# Substitutions at a nanobody interface with a fungal ketoreductase domain protein

A tyrosine stands out on a short β-strand of the target, a ketoreductase (KR) domain-containing protein from Eurotiomycetidae. This strand, a helix and their adjoining loops form the site for a 125-residue nanobody.

Target sequence: MGGTEDGRKSVLITGCSPGGIGNSLAREFHRNGLRVFATARDAKTIEDLASIGVETLSLTVDDEKSVRQCFEDIKGKLGEKGLDYLVNNA

Starting nanobody: QVQLVETGGGLVQTGGSLRLSCKASGRTSGIVLMGWFRQAPGKERDFVAKIKWRSGATTYADSVKGRFTISRDNASNMVYLLMNNLKPEDTAVYYCAALYYDGIYGGRYIFNVYWGQGTQVTVSS

Modelled complex:
Amino acid sequence: MGGTEDGRKSVLITGCSPGGIGNSLAREFHRNGLRVFATARDAKTIEDLASIGVETLSLTVDDEKSVRQCFEDIKGKLGEKGLDYLVNNA
Amino acid sequence: QVQLVETGGGLVQTGGSLRLSCKASGRTSGIVLMGWFRQAPGKERDFVAKIKWRSGATTYADSVKGRFTISRDNASNMVYLLMNNLKPEDTAVYYCAALYYDGIYGGRYIFNVYWGQGTQVTVSS
């Protein structure tokens, strides 16, 4: 069931650990009004992004169960709108 | 695919300057932005600077503002990092990275990140 639509474009960025380009992109996209889903193998390593309001998830890109769970979580958050952008960095 | 090759690293004394270059080759029309990152021995990789490819807008880490300048030449697919007033703490392997637009798959816009192999910068006291 679709709820009130978030008008922002959405982006999933893999590999967002501090010091990498994914972390930098997450901050910039968030600052520019995108709904950002930032991932790392362990989301606790990206609490810096969570602290500024970026949505964070754990993702191990070569683990099929982890990938399915991550996309299901995102689907639940986005509903019918779907994910607009994917940045493969991990 | 895009390939990135860094050049210009070397040994330089404190207070000196170096200019790093990164050549992008292959399918370069999809480049959206490029940046520099560095990794000192025993440390995690750190952001240094990035530049949006079309607009030229730049962003710098606080530790390098006023000393480092990123620039690009769209026609030659080059990005540069001019490093002035170098300090021993700038010693690191410097990596070039690119955010590349790869097209639409499954109804979503897909971007990939490419990395170079790095070039060593050593700043001696």
């Amino acid at each position: 069931m679709g709820g009130t639509e978030d008008g922002r474009k959405s982006v999933l960025i893999t590999g967002c650990s501090p010091g990498g380009i994914g972390n930098s992109l997450a901050r910039e996209f968030h600052r520019n009004g995108l709904r950002v889903f930032a991932t790392a193998r362990d989301a606790k390593t990206i609490e810096d992004l969570a602290s500024i309001g970026v949505e964070t998830l754990s993702l191990t890109v070569d683990d099929e169960k982890s990938v399915r769970q991550c996309f299901e979580d995102i689907k639940g958050k986005l509903g019918e709108k779907g994910l607009d952008y994917l940045v493969n960095n991990a | 695919q895009v390939q990135l090759v860094e050049t210009g690293g070397g040994l330089v004394q404190t207070g000196g300057s170096l200019r790093l270059s990164c050549k992008a080759s292959g399918r370069t029309s999809g480049i959206v932005l490029m940046g520099w990152f560095r990794q000192a021995p025993g440390k995690e990789r750190d952001f240094v600077a990035k530049i949006k490819w079309r607009s030229g807008a730049t962003t710098y880490a606080d530790s390098v503002k006023g000393r480092f300048t990123i620039s690009r030449d769209n026609a030659s697919n080059m990005v540069y990092l001019l490093m002035n007033n170098l300090k021993p703490e700038d010693t690191a392997v410097y990596y070039c990275a690119a955010l590349y637009y790869d097209g639409i798959y499954g109804g979503r816009y897909i971007f990939n990140v490419y990395w170079g192999q790095g070039t060593q910068v050593t700043v001696s006291s």

All structures are computational predictions, and all outcomes are calculated from their interfaces rather than measured. Numbering is sequential along each chain and follows no antibody scheme. Each design alters the parent, the best nanobody so far. Residues belong to the nanobody unless identified as the target's.

## 1. L99R + Y109L + N112L

In CDR3, L99 touches target L25, Y109 pairs its backbone with target D84 and L86, and N112 hydrogen-bonds to target N88. Here the substitutions sharply lower predicted binding. No reliable pose emerges, so contacts cannot explain the loss, although arginine may be poorly tolerated beside a hydrophobic helix face.

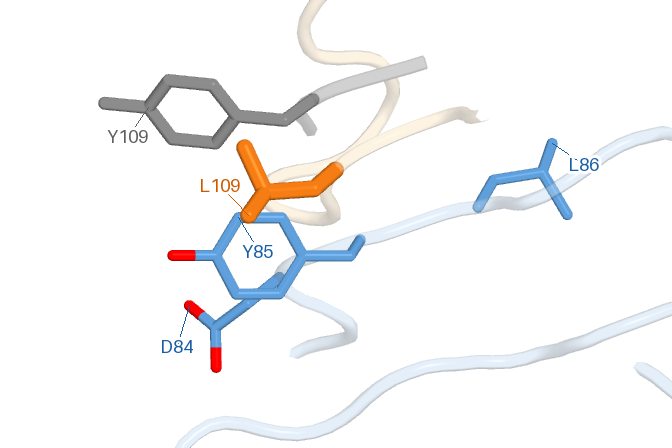
Y109L laid onto the parent's pose, with the old side chain gray, the new one orange and target D84, Y85 and L86 blue. Throughout, dashed lines are the polar contacts of just the one model drawn; the description keeps to bonds found in a majority of the models.

## 2. R108L + Y109S + F111M

R108 touches target L83, Y109 lies against target Y85, and F111 covers target Y85 and V87. The set is predicted to be affinity-enhancing, and this design becomes the parent. S109 and M111 preserve the earlier contacts and backbone pairing, while L108 reaches across target L83 through L86. Leucine plausibly suits this largely nonpolar patch, though its contribution is not isolated.

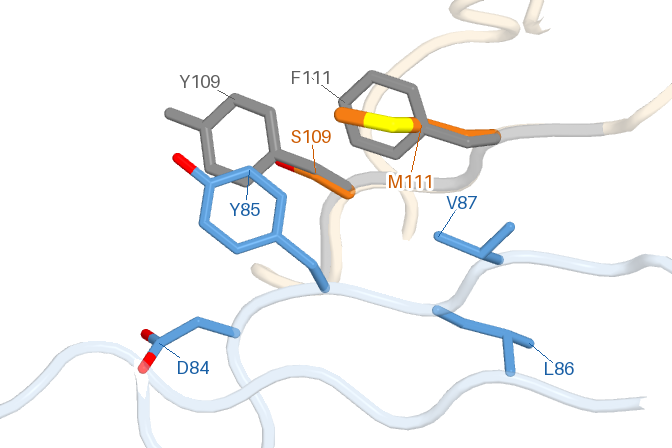
F111M and Y109S beside target D84, Y85, L86 and V87.

## 3. L108R + S109Y + M111Y

L108 spans target L83 through L86, while S109 and M111 both meet target Y85. The computed verdict on this variant is detrimental. Both tyrosines maintain the existing contacts, but R108 reaches only target L83 and D84. Reduced hydrophobic coverage of the strand is a likely cost.

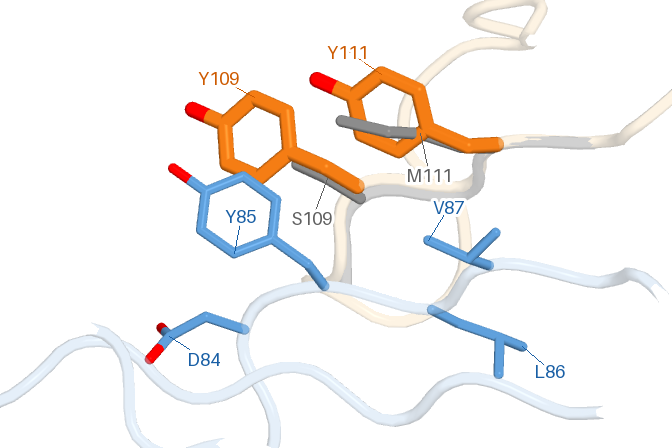
M111Y and S109Y beside target D84, Y85, L86 and V87.

## 4. L33V + L99T + S109I

L33 in CDR1 grazes target I21 and L25, L99 rests against target L25, and S109 pairs with the target backbone. The substitutions reduce predicted affinity. I109 keeps the pairing, but neither V33 nor T99 holds a steady contact, suggesting that these shorter side chains leave the helix less well covered.

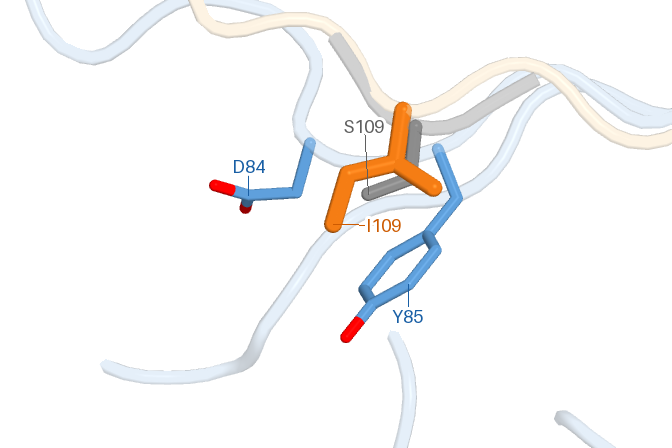
S109I beside target D84 and Y85.

## 5. G107L + I110V + N112F

G107 skims target L83 and D84, I110 contacts target L86, and N112 hydrogen-bonds to target N88. Modelled binding drops with these substitutions. L107 remains peripheral, V110 only grazes the strand, and F112 touches target N88 without a hydrogen bond. Losing that polar partner and loosening the packing may both contribute.

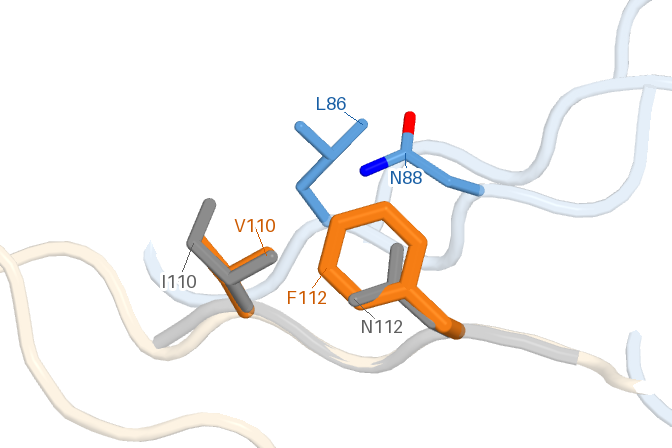
I110V and N112F beside target L86 and N88.

## 6. L33Y + K50Q + S109K

L33 only brushes the helix, K50 in CDR2 hydrogen-bonds to target S24 and forms a salt bridge with target E28, and S109 pairs with the target backbone. Here the substitutions raise predicted binding, and all three are carried forward.

Y33 lies across target L25, E28 and F29 and hydrogen-bonds to that glutamate. Q50 retains the bond to target S24, and K109 retains the pairing. F47 gains contact with target S24 and L99 with target V87. The salt bridges from positions 50 and 52 to target E28 disappear. Tyrosine may compensate by combining a broad ring for packing with a hydroxyl for the carboxylate.

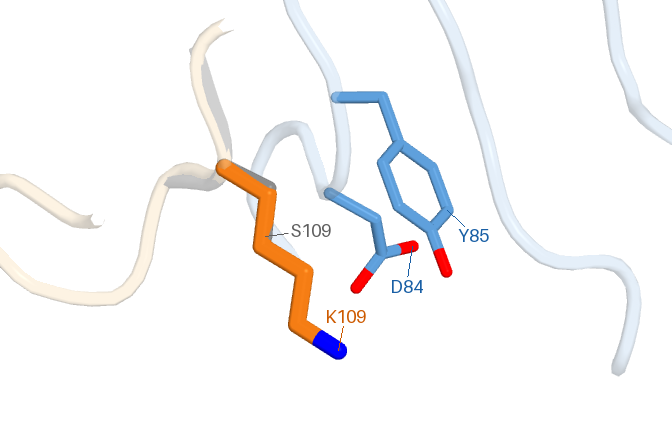
S109K beside target D84 and Y85.

## 7. Q50K + K109P + M111F

Q50 bonds to target S24, while K109 and M111 form backbone hydrogen bonds along the target strand. The prediction marks this set as strongly affinity-reducing, and no dependable pose is found. Proline lacks an amide hydrogen and restricts the backbone, so disrupted strand pairing is a plausible cause.

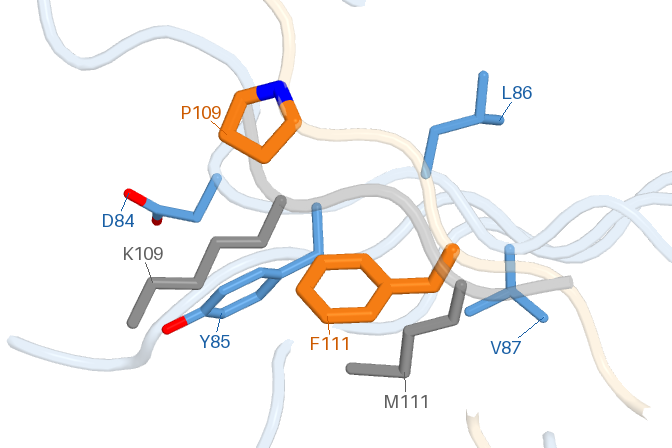
M111F and K109P laid onto the parent's pose, beside target D84, Y85, L86 and V87.

## 8. Y33N + K52Y + K109W

Y33 covers target L25, E28 and F29, K52 has no stable contact, and K109 lies against target Y85. The computed verdict is strongly detrimental. W109 preserves the pairing, but N33 disengages, Y52 merely brushes target E28 and N32, and Q50 loses its bond to target S24. The damage probably arises at the helix.

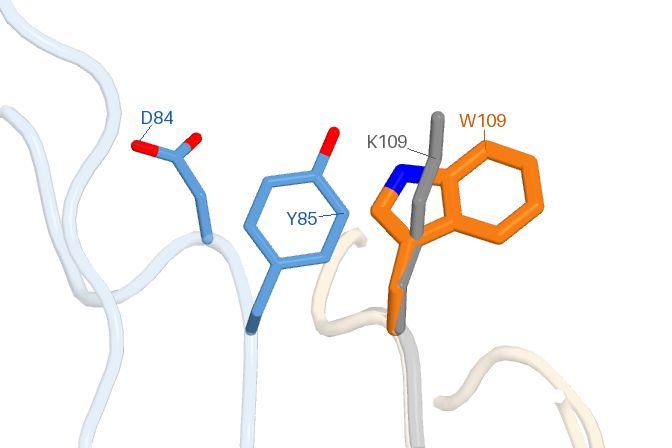
K109W beside target D84 and Y85.

## 9. Y33K + G107N + L108I

Y33 lies on the helix, G107 grazes target D84, and L108 spans target L83 through L86. These substitutions reduce expected affinity. K33 forms a salt bridge with target E28 but lacks the ring's packing, N107 stays marginal, and I108 loses target D84. F47 and Q50 also release target S24, and L99 releases target V87. A charge pair apparently cannot offset these losses.

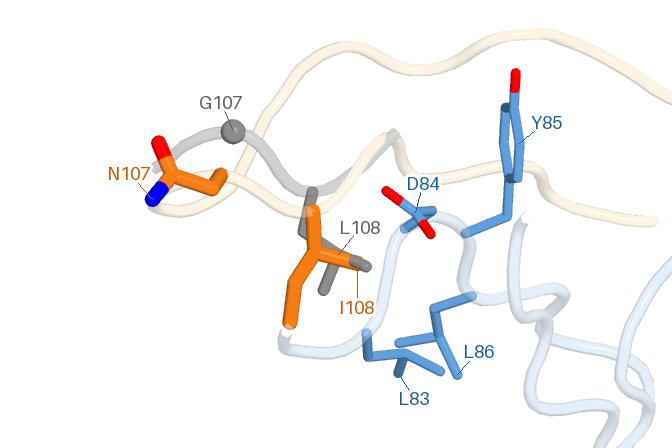
L108I and G107N beside target L83, D84, Y85 and L86.

## 10. L99V + G107L + V113F

L99 touches target L25 and V87, G107 skims target D84, and V113 sits against target I21 and N89. With these changes, predicted binding drops steeply. V99 and L107 make only glancing contacts, whereas F113 additionally reaches target L25 and V87. The bulky ring may crowd the space between helix and strand, but contacts alone do not settle the cause.

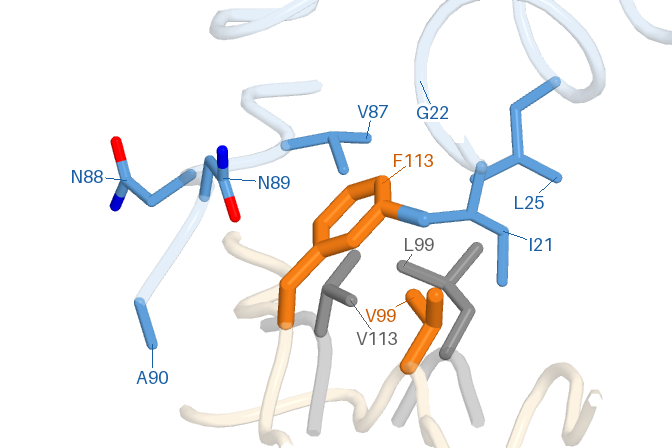
V113F and L99V among target I21, L25, V87, N88 and N89.

## 11. L99V + L108I + I110V

L99 meets target L25 and V87, while L108 and I110 both touch target L86. Here the substitutions keep predicted binding about steady, and the parent is retained. V99 shifts to target I21, I108 and V110 still contact the strand, and F37 gains target G19. Conservative hydrophobic exchanges seem tolerable together, which suggests that the accompanying substitutions matter more in designs 5, 9 and 10.

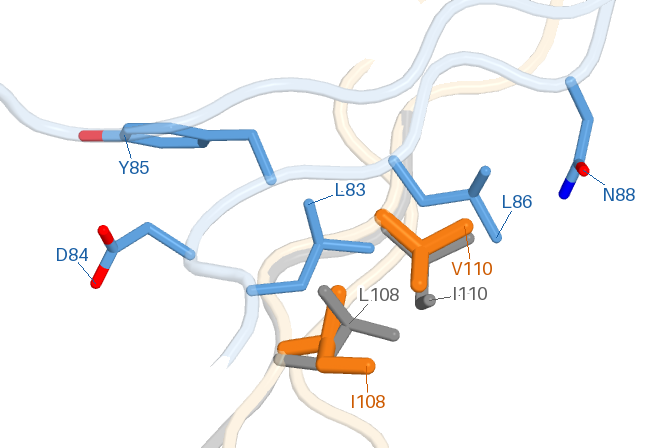
L108I and I110V beside target L83, D84, Y85, L86 and N88.

## 12. Y33W + L99F + I110E

Y33 and L99 share target L25, and I110 rests on target L86. The set is computed to be strongly affinity-reducing, and the nanobody cannot be placed reliably. Two enlarged side chains could crowd the helix, and glutamate is a poor partner for leucine, but neither explanation can be checked against contacts.

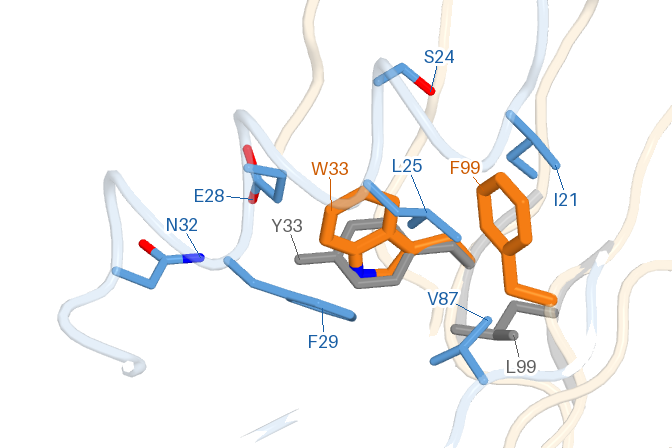
Y33W and L99F laid onto the parent's pose, near target I21, L25, E28, F29 and V87.

## 13. Y33T + K109R + I110T

Y33 covers the helix, K109 pairs with target D84 and L86, and I110 touches target L86. The modelled verdict is strongly detrimental. T33 loses steady contact and T110 only grazes the strand. Hydrogen bonds vanish from R109 to target D84, Q50 to target S24 and V113 to target N88. The smaller, polar threonines may loosen both halves of the interface.

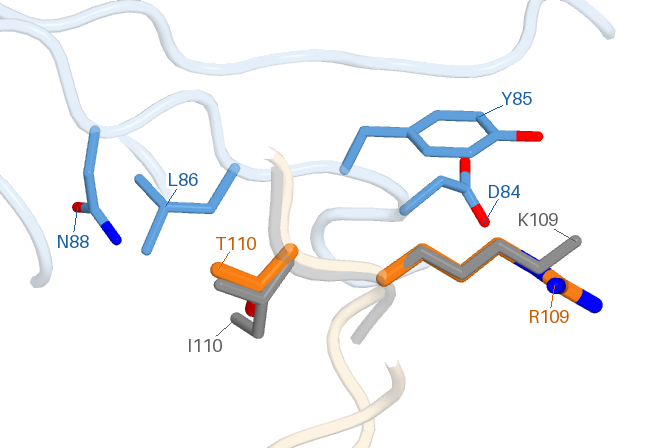
K109R and I110T beside target D84, Y85, L86 and N88.

## 14. Y33I + L108R + N112T

Y33 bonds to target E28, L108 spans target L83 through L86, and N112 bonds to target N88. The substitutions greatly reduce predicted affinity. I33 and T112 scarcely reach the target, R108 keeps only target L83, and L99 loses target V87. K52 regains its salt bridge with target E28, apparently too little to replace the lost packing and hydrogen bonds.

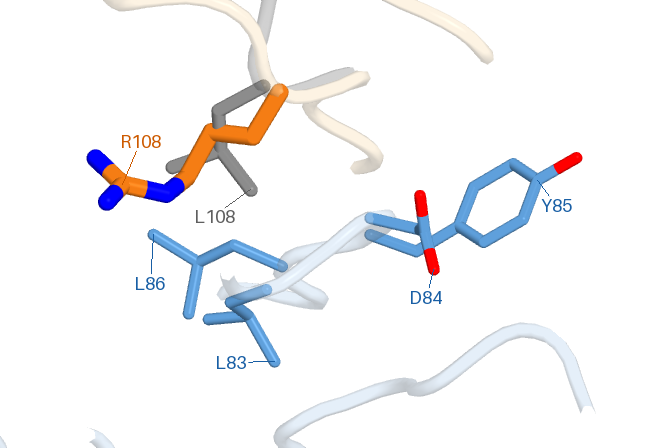
L108R beside target L83, D84, Y85 and L86.

## 15. Y33L + L99D + G107P

Y33 covers target L25, E28 and F29, L99 touches target L25 and V87, and G107 brushes target D84. Given these substitutions, computed binding falls sharply. Without a trustworthy pose the cause is uncertain. Aspartate would put a charge in a hydrophobic patch, leucine lacks the tyrosine hydroxyl, and proline could distort CDR3.

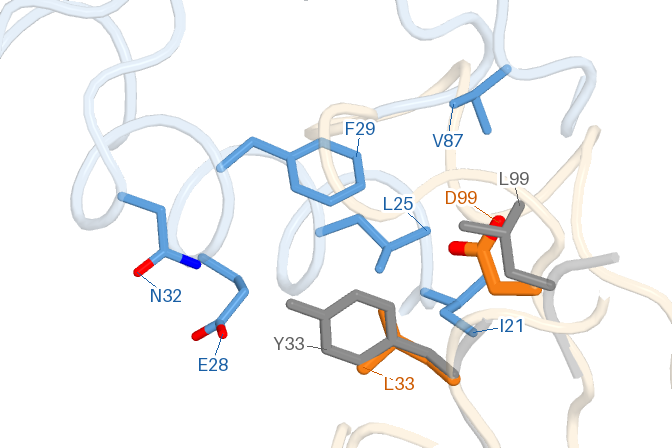
Y33L and L99D laid onto the parent's pose, near target I21, L25, E28, F29 and V87.

## 16. Q50K + M111F + N112T

Q50 bonds to target S24, M111 covers target Y85 and V87, and N112 bonds to target N88. Here the substitutions lower predicted binding. F111 preserves its position's contacts, but K50 and T112 lose those hydrogen bonds, and Y33 releases target L25 and E28. These losses probably outweigh a new bond from W115 to target N89.

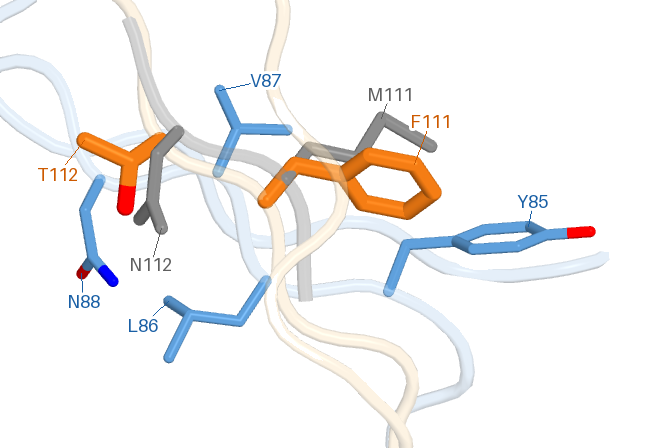
M111F and N112T beside target Y85, L86, V87 and N88.

## 17. G30S + M111Y + V113S

G30 has no stable contact, M111 covers target Y85 and V87, and V113 touches target I21 and N89. The prediction classes this set as affinity-enhancing, and the design becomes the parent.

S30 remains unengaged, and Y111 keeps the methionine's contacts. S113 gives up target I21 but adds a hydrogen bond to target N89 while still pairing with target N88. F37 gains target G19, and L99 loses target V87. A small hydroxyl side chain plausibly suits the strand's polar end. M111Y also appears in the less favorable design 3, so its own effect is unresolved.

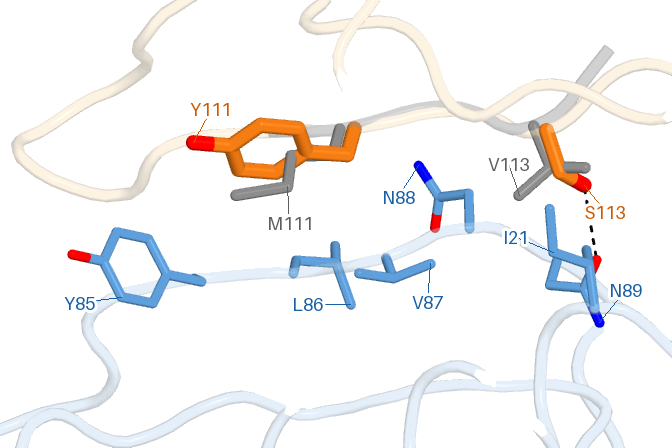
M111Y and V113S beside target I21 and Y85 through N89.

## 18. T59N + G107K + Y111I

T59 hydrogen-bonds to target R31, G107 skims target D84, and Y111 covers target Y85 and V87. The computed verdict is strongly detrimental. New interactions appear, including a salt bridge from K107 to target D84 and a bond from Q50 to target E28. However, N59 disengages, I111 loses target Y85, and framework residues lose contacts with target G19 and G20. The gains seem unable to replace these anchors.

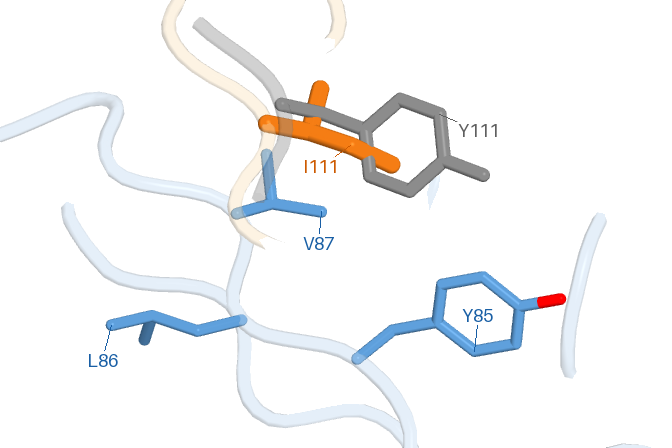
Y111I beside target Y85, L86 and V87.

## 19. Y33I + L108R + N112T

Y33 lies across the helix, L108 covers target L83 through L86, and N112 bonds to target N88. Predicted binding drops steeply with these substitutions. I33 only grazes target L25, R108 loses target D84 and Y85, and T112 touches target N88 without bonding. Q50 switches from target S24 to target E28, which K52 also engages. As in design 14, rearranged polar contacts appear insufficient to compensate.

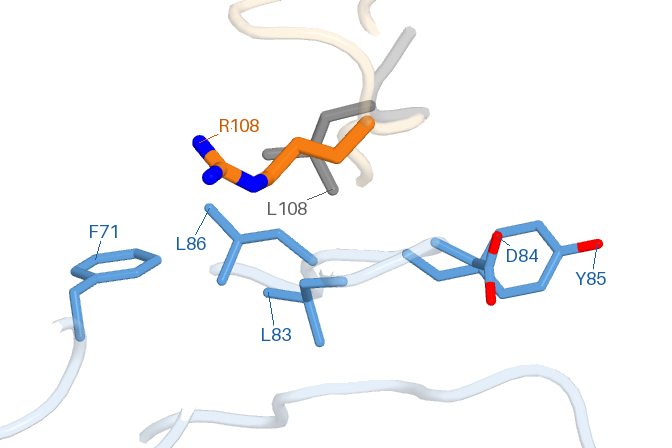
L108R beside target F71, L83, D84, Y85 and L86.

## Final design and target preferences

Design 17 is the best overall, with a confidently modelled interface and far better predicted binding than the start. It carries G30S + L33Y + K50Q + R108L + Y109K + F111Y + V113S, accumulated through designs 2, 6 and 17.

Final nanobody: QVQLVETGGGLVQTGGSLRLSCKASGRTSSIVYMGWFRQAPGKERDFVAQIKWRSGATTYADSVKGRFTISRDNASNMVYLLMNNLKPEDTAVYYCAALYYDGIYGGLKIYNSYWGQGTQVTVSS

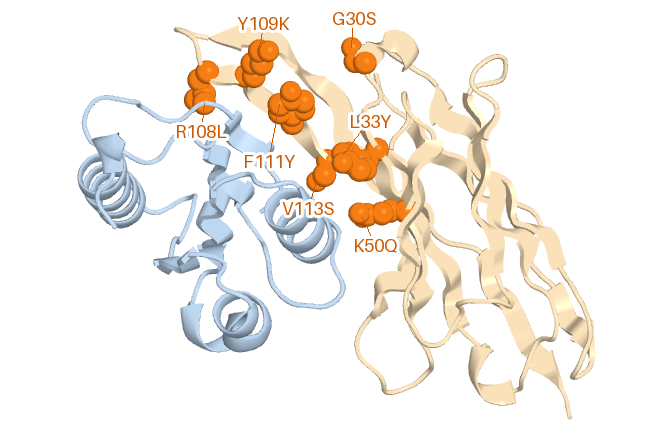
The final complex, with the target pale blue, the nanobody pale orange and side chains that differ from the start as orange spheres.

Because substitutions always come in groups, preferences at single positions are inferences. The predictions favor a CDR3 that extends the target's strand into a sheet, with positions 109, 111 and 113 hydrogen-bonding to the backbone of target D84, L86 and N88. Along it, they favor aliphatic side chains at 108 and 110, one long enough at 111 to cover target Y85 and V87, asparagine at 112 and a small residue such as serine at 113. Position 109 pairs through its backbone with varied side chains.

At the helix, the predictions favor tyrosine at 33, an aliphatic residue at 99, and neutral hydrogen-bonding partners at 50 and 59 for target S24 and R31. Framework F37, R45 and W115 complete the interface around target G19 through I21. The predictions disfavor proline in the paired strand, charged or polar residues at 99 and 110, arginine at 108, bulk at 113, and salt bridges gained at the expense of packing.